# A nanobody against a helical surface of a NIPSNAP domain

The starting design was a nanobody (VHH) of 113 residues, seated against helices of a NIPSNAP domain-containing protein from Alphaproteobacteria. All structures and effects described here were computed, with each design judged at its predicted interface, and none was measured.

Target sequence: MIVEMRIYTLSFGSMVRYFELYRNLGQAIQWRTLGSPLGYYATEVGDLNQIVHLWRYASFADRAARRSALWQDAGWLAFAEAISPIIMAQESRLMIDAPLTSPEAHE

Starting nanobody: QVQLQESGGGLVQPGGSLRLSCAASGTIIKDSVMGWYRQAPGKERELVASILRSGTTLYAESVEGRFTISRDNVKNTLYLQMNSLKPEDTAMYYCRDITTLSWGQGTQVTVSS

The two are predicted to dock like this:
Amino acid sequence: MIVEMRIYTLSFGSMVRYFELYRNLGQAIQWRTLGSPLGYYATEVGDLNQIVHLWRYASFADRAARRSALWQDAGWLAFAEAISPIIMAQESRLMIDAPLTSPEAHE
Amino acid sequence: QVQLQESGGGLVQPGGSLRLSCAASGTIIKDSVMGWYRQAPGKERELVASILRSGTTLYAESVEGRFTISRDNVKNTLYLQMNSLKPEDTAMYYCRDITTLSWGQGTQVTVSS
């Protein structure tokens, strides 16, 4: 299992506009193609105008296949074009599960 | 403030052709991502074709090779040329300014013998 954290930095004042476009154009496509995200967030304090979203994949190959399918979808490409003027930067971190046990495991 | 007015729908036999038009005002279609969507009874609206700001065209798999999206930036008008029409193309067709999330009123296309 791997987790990808993606961070978008938006142009000043574009947060409301981003979520209008995402909700109406991109969300349904992305969620059915990649699965539901682990989380999808807007920054409230700190580096403002940032979107943070996290995705879980079974493997690097699973991520490659699902992202390839996403970027071949005509609706996704239209969404990506619609948001391109307000995206200033994108970051990605691919992570593995930390070697921890659940604190809720009762022995 | 964005206004989109479709025309050109109608009844046509299988294998026929129609050309839909969408006159736009309150927006400059050259600077926008534009698209055609359709909605058959009991189904969700689906993207049929889009034209990006660059002029690049994208199509749903079900219509590729049969439909052609285009625009006239001088007349500020979007078009959909529909050839080799099939009964499954029967739907209400909507023009959309995707960038502004604006819809036209729709024009009915009915393909039946």

Numbering runs sequentially along each chain and follows no antibody scheme. In the nanobody's third binding loop, CDR3, Ile98, Thr99 and Leu101 met the target between Arg17 and Leu25. Val33 of CDR1, Leu47 of the framework, and Leu52, Arg53 and Leu58 of CDR2 faced a second helical stretch, from target Ala74 to Pro85. Each round altered the best design so far, the current lead, and was compared with it.

## The leucines and threonine facing the two helices

Round 1 tested p.Leu101Asn, at a binder leucine that lay against target Glu20, Leu21, Asn24 and Leu25. The variant ranked worse than the starting design and could not be placed on the target with confidence. Asparagine is close to leucine in size, but its amide probably made a poor partner for the two target leucines.

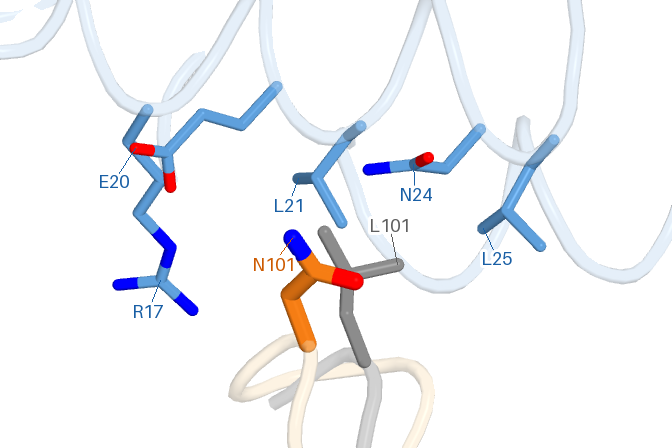
The substitution p.Leu101Asn, with the old side chain in gray, the new one in orange, and target Arg17, Glu20, Leu21, Asn24 and Leu25 in blue. The close-ups each come from a single predicted structure, whose polar contacts are dashed; the description keeps to bonds found in a majority of the models.

In round 2, p.Leu58Phe replaced the binder leucine resting on target Leu77. Computed binding went down. No reliable arrangement of the complex emerged, so it is only an inference that the rigid ring was too bulky for this site.

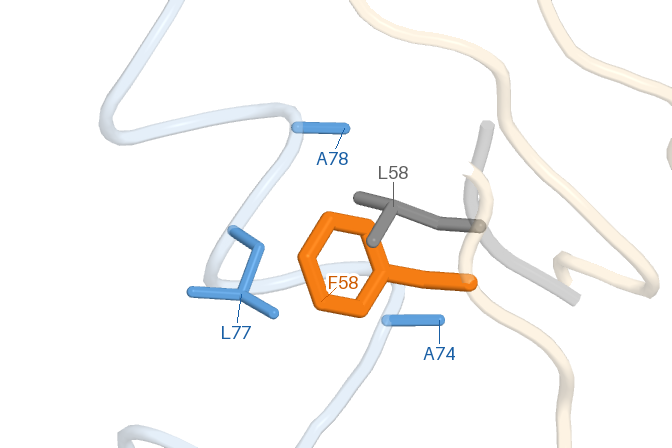
The substitution p.Leu58Phe beside target Ala74, Leu77 and Ala78.

Round 3 introduced p.Thr99Arg, where the binder's backbone formed a hydrogen bond with target Arg17. The result was a predicted loss, and the nanobody's position became uncertain. A new positive charge so near Arg17 may have been repelled.

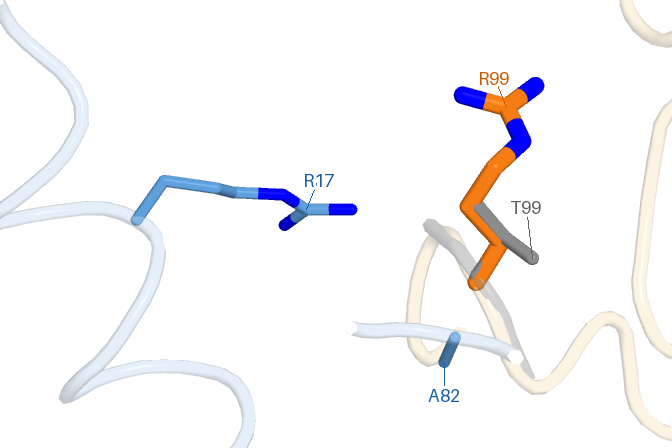
The substitution p.Thr99Arg with target Arg17 and Ala82.

Round 4 returned to the binder leucine on target Leu77 with p.Leu58Asn. This variant ranked far better and became the current lead. Asn58 touched target Ala74 as well as Leu77. Elsewhere, binder Arg53 gained a hydrogen bond from its backbone to target Glu81, and binder Ile98 reached target Ala78. A compact polar amide may have let the nanobody settle more closely than either leucine or phenylalanine allowed.

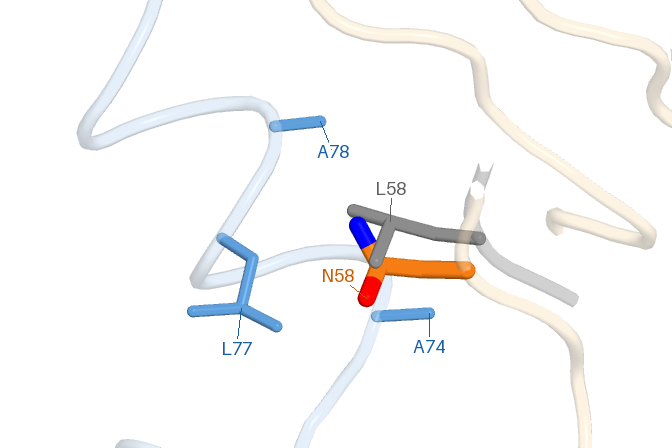
The substitution p.Leu58Asn near target Ala74, Leu77 and Ala78.

## Around target Glu81 and Arg17

Round 5 combined p.Val33Ile/p.Thr100Val. Binder Val33 sat against target Ala78 and Glu81, while Thr100 only grazed target Arg17. The pair was predicted to impair binding severely, and no dependable complex was modelled. Isoleucine's extra carbon may have crowded the helix, but its effect could not be separated from the loss of the threonine hydroxyl.

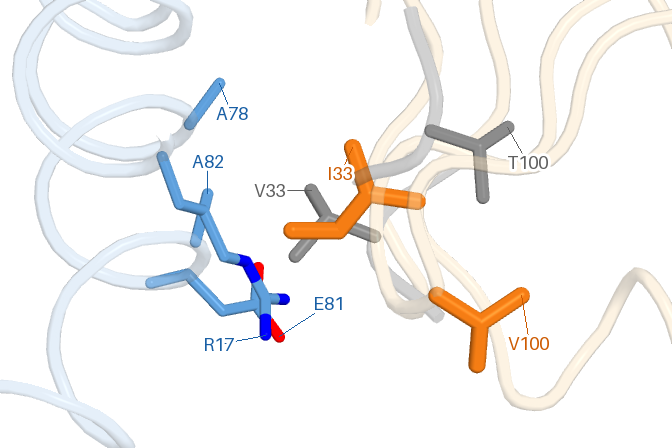
The substitutions p.Val33Ile/p.Thr100Val with target Arg17, Ala78, Glu81 and Ala82.

In round 6, p.Arg53Gly/p.Thr99Gly removed two binder side chains. Arg53 had held target Glu81 through a salt bridge, hydrogen bonds and packing, and had also hydrogen-bonded to Ser84 and touched Pro85. Thr99 had made the backbone bond to target Arg17. Computed binding fell steeply, leaving no trustworthy placement. Loss of the arginine network was a plausible cause, although either glycine could also have loosened its loop.

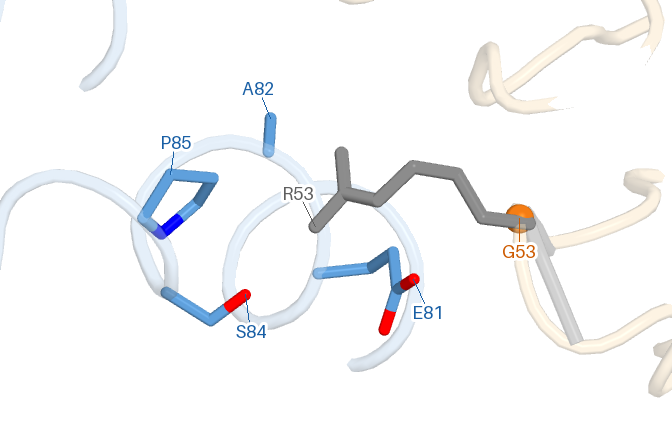
The substitution p.Arg53Gly with target Glu81, Ala82, Ser84 and Pro85.

## CDR3 side chains and the CDR2 asparagine

Round 7 made the single substitution p.Thr99Ile at the residue bonded to target Arg17. Predicted binding was essentially unchanged, and the current lead kept its threonine. Ile99 preserved the backbone bond and added contact with target Ala82. The threonine hydroxyl thus seemed dispensable, while the added contact brought no evident benefit.

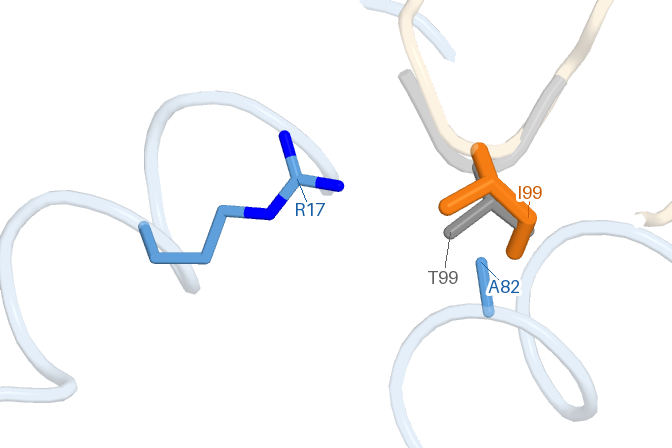
The substitution p.Thr99Ile beside target Arg17 and Ala82.

In round 8, p.Ile98Met changed the binder residue lying across target Leu25 and Ala78. It was predicted to improve binding and joined Asn58 in the current lead. Met98 touched the same residues, so the contacts alone did not explain the gain. Its flexible, unbranched chain may have fitted more comfortably between the helices.

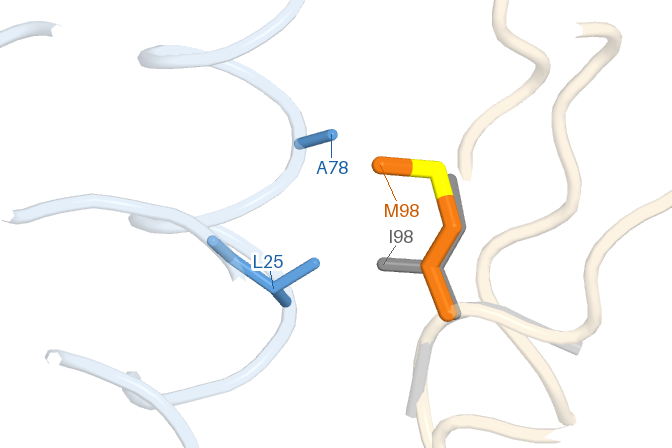
The substitution p.Ile98Met with target Leu25 and Ala78.

Round 9 paired p.Asn58Asp/p.Thr99Val, altering the asparagine on target Ala74 and Leu77 and the threonine bonded to target Arg17. The variant was expected to be a weaker binder. Asp58 kept Ala74 but lost Leu77, Val99 retained the backbone bond and reached target Ala82, and binder Arg53 lost its bond to target Ser84. A carboxylate is costly to strip of water beside nonpolar residues, which may explain the loss, but neither substitution was tested alone.

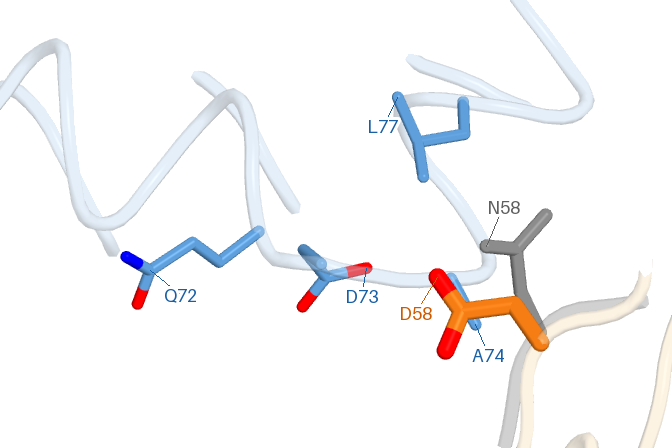
The substitution p.Asn58Asp near target Gln72, Asp73, Ala74 and Leu77.

## CDR1 and CDR2 over target Ala78 and Glu81

Round 10 tested p.Val33Thr, exchanging a methyl group for a hydroxyl in the valine that met target Ala78 and Glu81. A large predicted loss followed. Thr33 stayed on Ala78 and hydrogen-bonded to Glu81 in place of packing against it, while binder Leu52 gained contact with Ala78. The new bond probably failed to repay the cost of burying a polar group where valine had fitted.

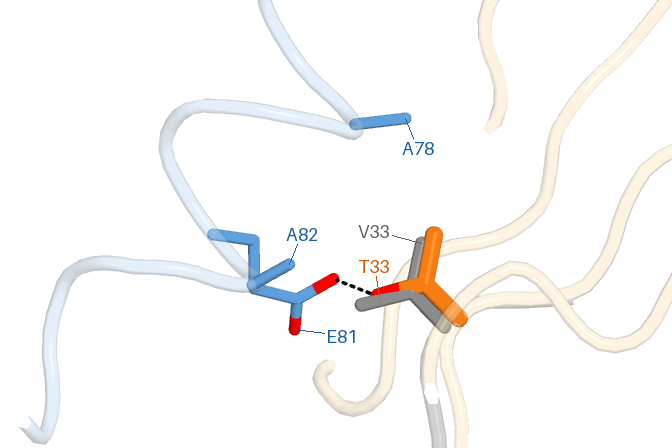
The substitution p.Val33Thr with target Ala78, Glu81 and Ala82.

In round 11, p.Leu52Pro replaced a binder leucine that leaned on target Glu81. The design ranked far worse. Pro52 still touched Glu81 and binder Val33 reached target Ala82, but neighbouring Arg53 lost both its packing against Glu81 and the bond from its own backbone to that residue. Proline's constrained ring probably reshaped the loop that presented the arginine.

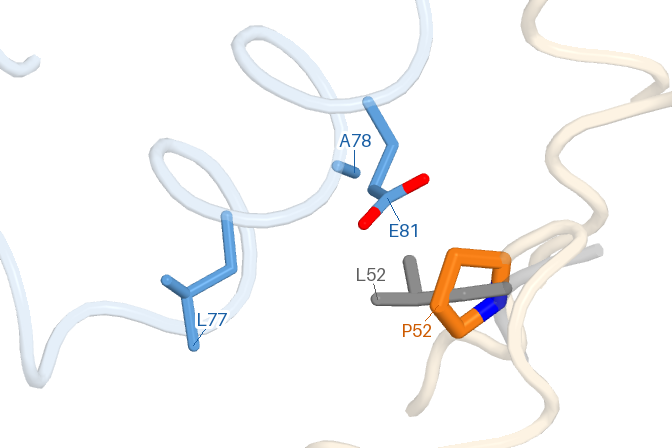
The substitution p.Leu52Pro beside target Leu77, Ala78 and Glu81.

Round 12 introduced p.Val33Trp, again at the valine over target Ala78 and Glu81. Computed binding dropped sharply, and the variant had no convincing position on the target. The large indole probably could not fit the space that valine had occupied.

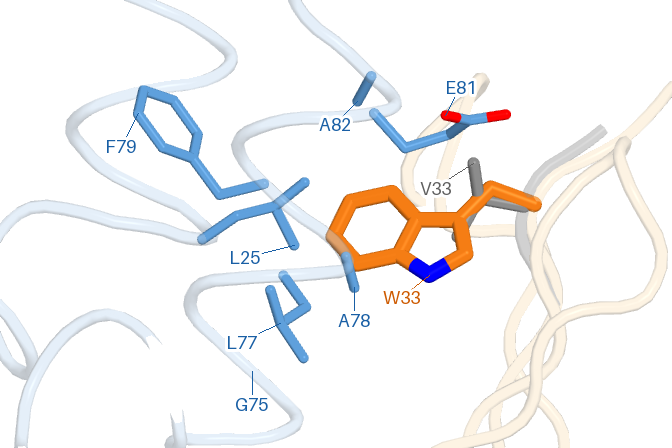
The p.Val33Trp variant laid onto the earlier design's pose, with target residues including Leu25, Ala78, Phe79, Glu81 and Ala82.

Round 13 brought p.Arg53Gly/p.Tyr59Arg. Binder Arg53 was bonded to target Glu81 and Ser84, whereas Tyr59 merely brushed target Ala74. The variant was expected to be a much weaker binder. Gly53 scarcely reached Glu81, and Arg59 remained as marginal as the tyrosine had been. The contacts pointed to the missing Arg53 side chain, though a contribution from position 59 could not be excluded.

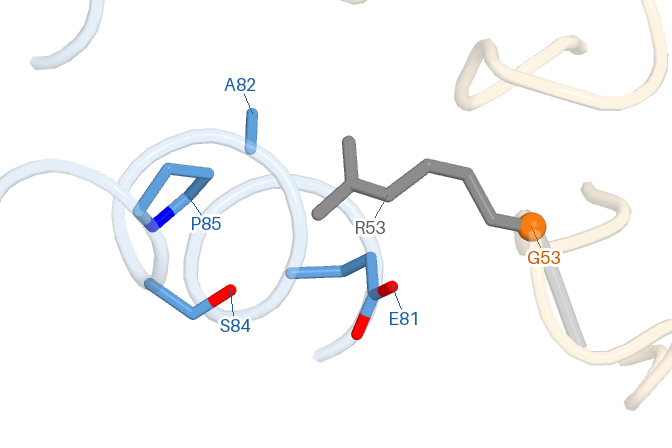
The substitution p.Arg53Gly near target Glu81, Ala82, Ser84 and Pro85.

In round 14, p.Arg53Gln changed only that arginine, the partner of target Glu81 and Ser84. It was predicted to impair binding greatly. Gln53 made only glancing contact with Glu81, and a new contact between binder Val33 and target Ala82 did not compensate. Glutamine can donate hydrogen bonds but is shorter and neutral, which suggested that the site needed arginine's reach, its charge, or both.

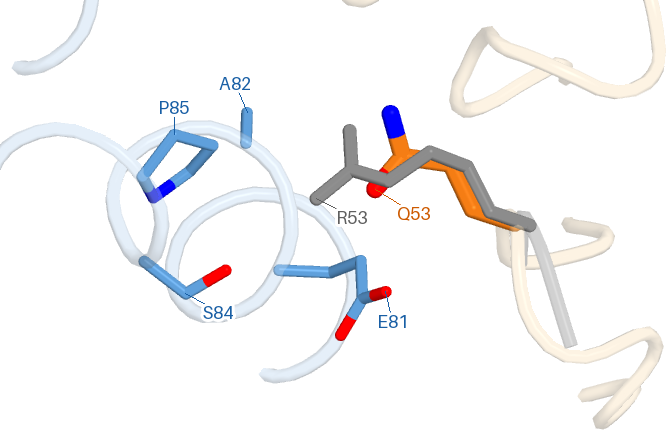
The substitution p.Arg53Gln with target Glu81, Ala82, Ser84 and Pro85.

## The flank of CDR2 and the CDR3 contacts

Round 15 combined p.Thr57Pro/p.Thr99Ile. Binder Thr57 had no persistent contact with the target, and Thr99 made its backbone bond to target Arg17. Computed binding went up, and both substitutions entered the current lead. Pro57 likewise made no lasting contact, while Ile99 kept the bond and added target Ala82. Binder Ser50 gained a hydrogen bond to the backbone of target Ala74, and Arg53 lost its bond to target Ser84. Proline may have steadied CDR2, since Ile99 had been neutral in round 7. That test preceded Met98, however, so the gain could be assigned only to the pair.

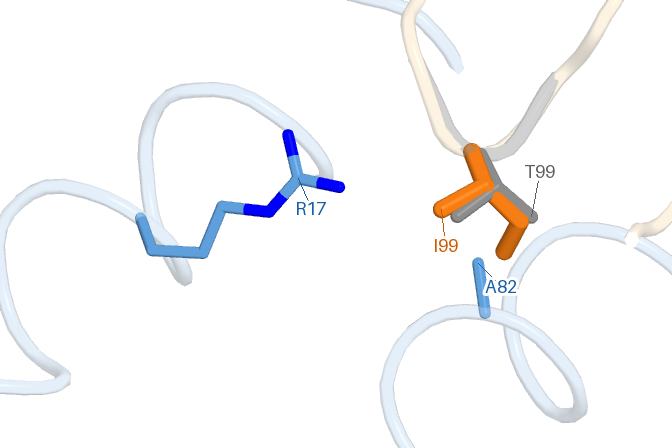
The substitution p.Thr99Ile with target Arg17 and Ala82.

Round 16 tested p.Met98Phe at the methionine spanning target Leu25 and Ala78. The variant ranked worse, and methionine was retained. Phe98 touched the same residues, leaving the difference unexplained by contacts. A rigid ring, like branched isoleucine, may have adapted to this space less well than methionine.

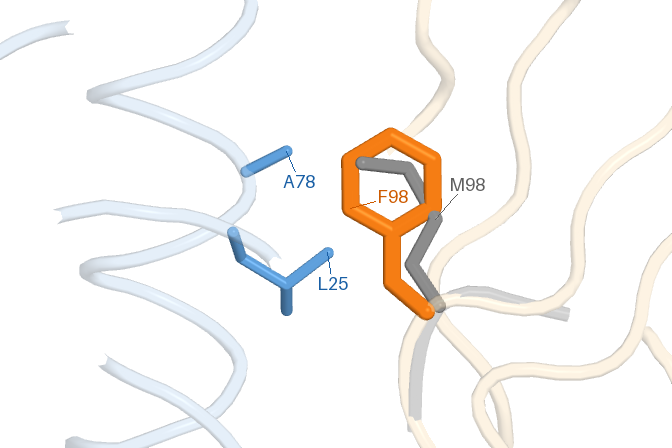
The substitution p.Met98Phe beside target Leu25 and Ala78.

## The interface as a whole

The best design was the lead from round 15, carrying p.Thr57Pro/p.Leu58Asn/p.Ile98Met/p.Thr99Ile. It ranked far better than the starting nanobody, and its interface was predicted with confidence.

Final nanobody: QVQLQESGGGLVQPGGSLRLSCAASGTIIKDSVMGWYRQAPGKERELVASILRSGTPNYAESVEGRFTISRDNVKNTLYLQMNSLKPEDTAMYYCRDMITLSWGQGTQVTVSS

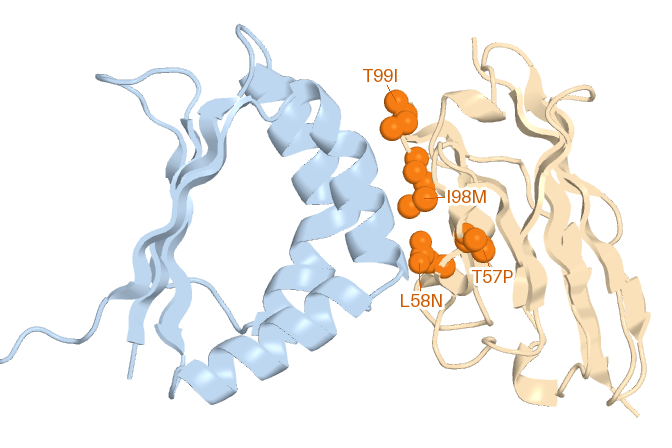
The whole final complex, with the target in pale blue, the binder in pale orange, and side chains that differ from the start as orange spheres.

The predictions favored a binder built around target Glu81, with arginine at binder position 53 supplying a salt bridge and hydrogen bonds. Its bond to target Ser84 appeared expendable. Nearby, they preferred leucine to proline at 52, and small, nonpolar valine at 33, where both a hydroxyl and a large ring brought heavy predicted losses. Against target Ala74 and Leu77, neutral asparagine at 58 outranked leucine and phenylalanine, and aspartate appeared only in a losing pair.

In CDR3, the predictions favored flexible methionine at 98 between target Leu25 and Ala78, and leucine at 101 against the helix bearing target Leu21. Position 99 bonded to target Arg17 through its backbone and accepted threonine or isoleucine, the latter giving a predicted gain together with proline at 57. In this loop, the predictions argued against an aromatic ring at 98, a positive charge at 99 and a polar amide at 101.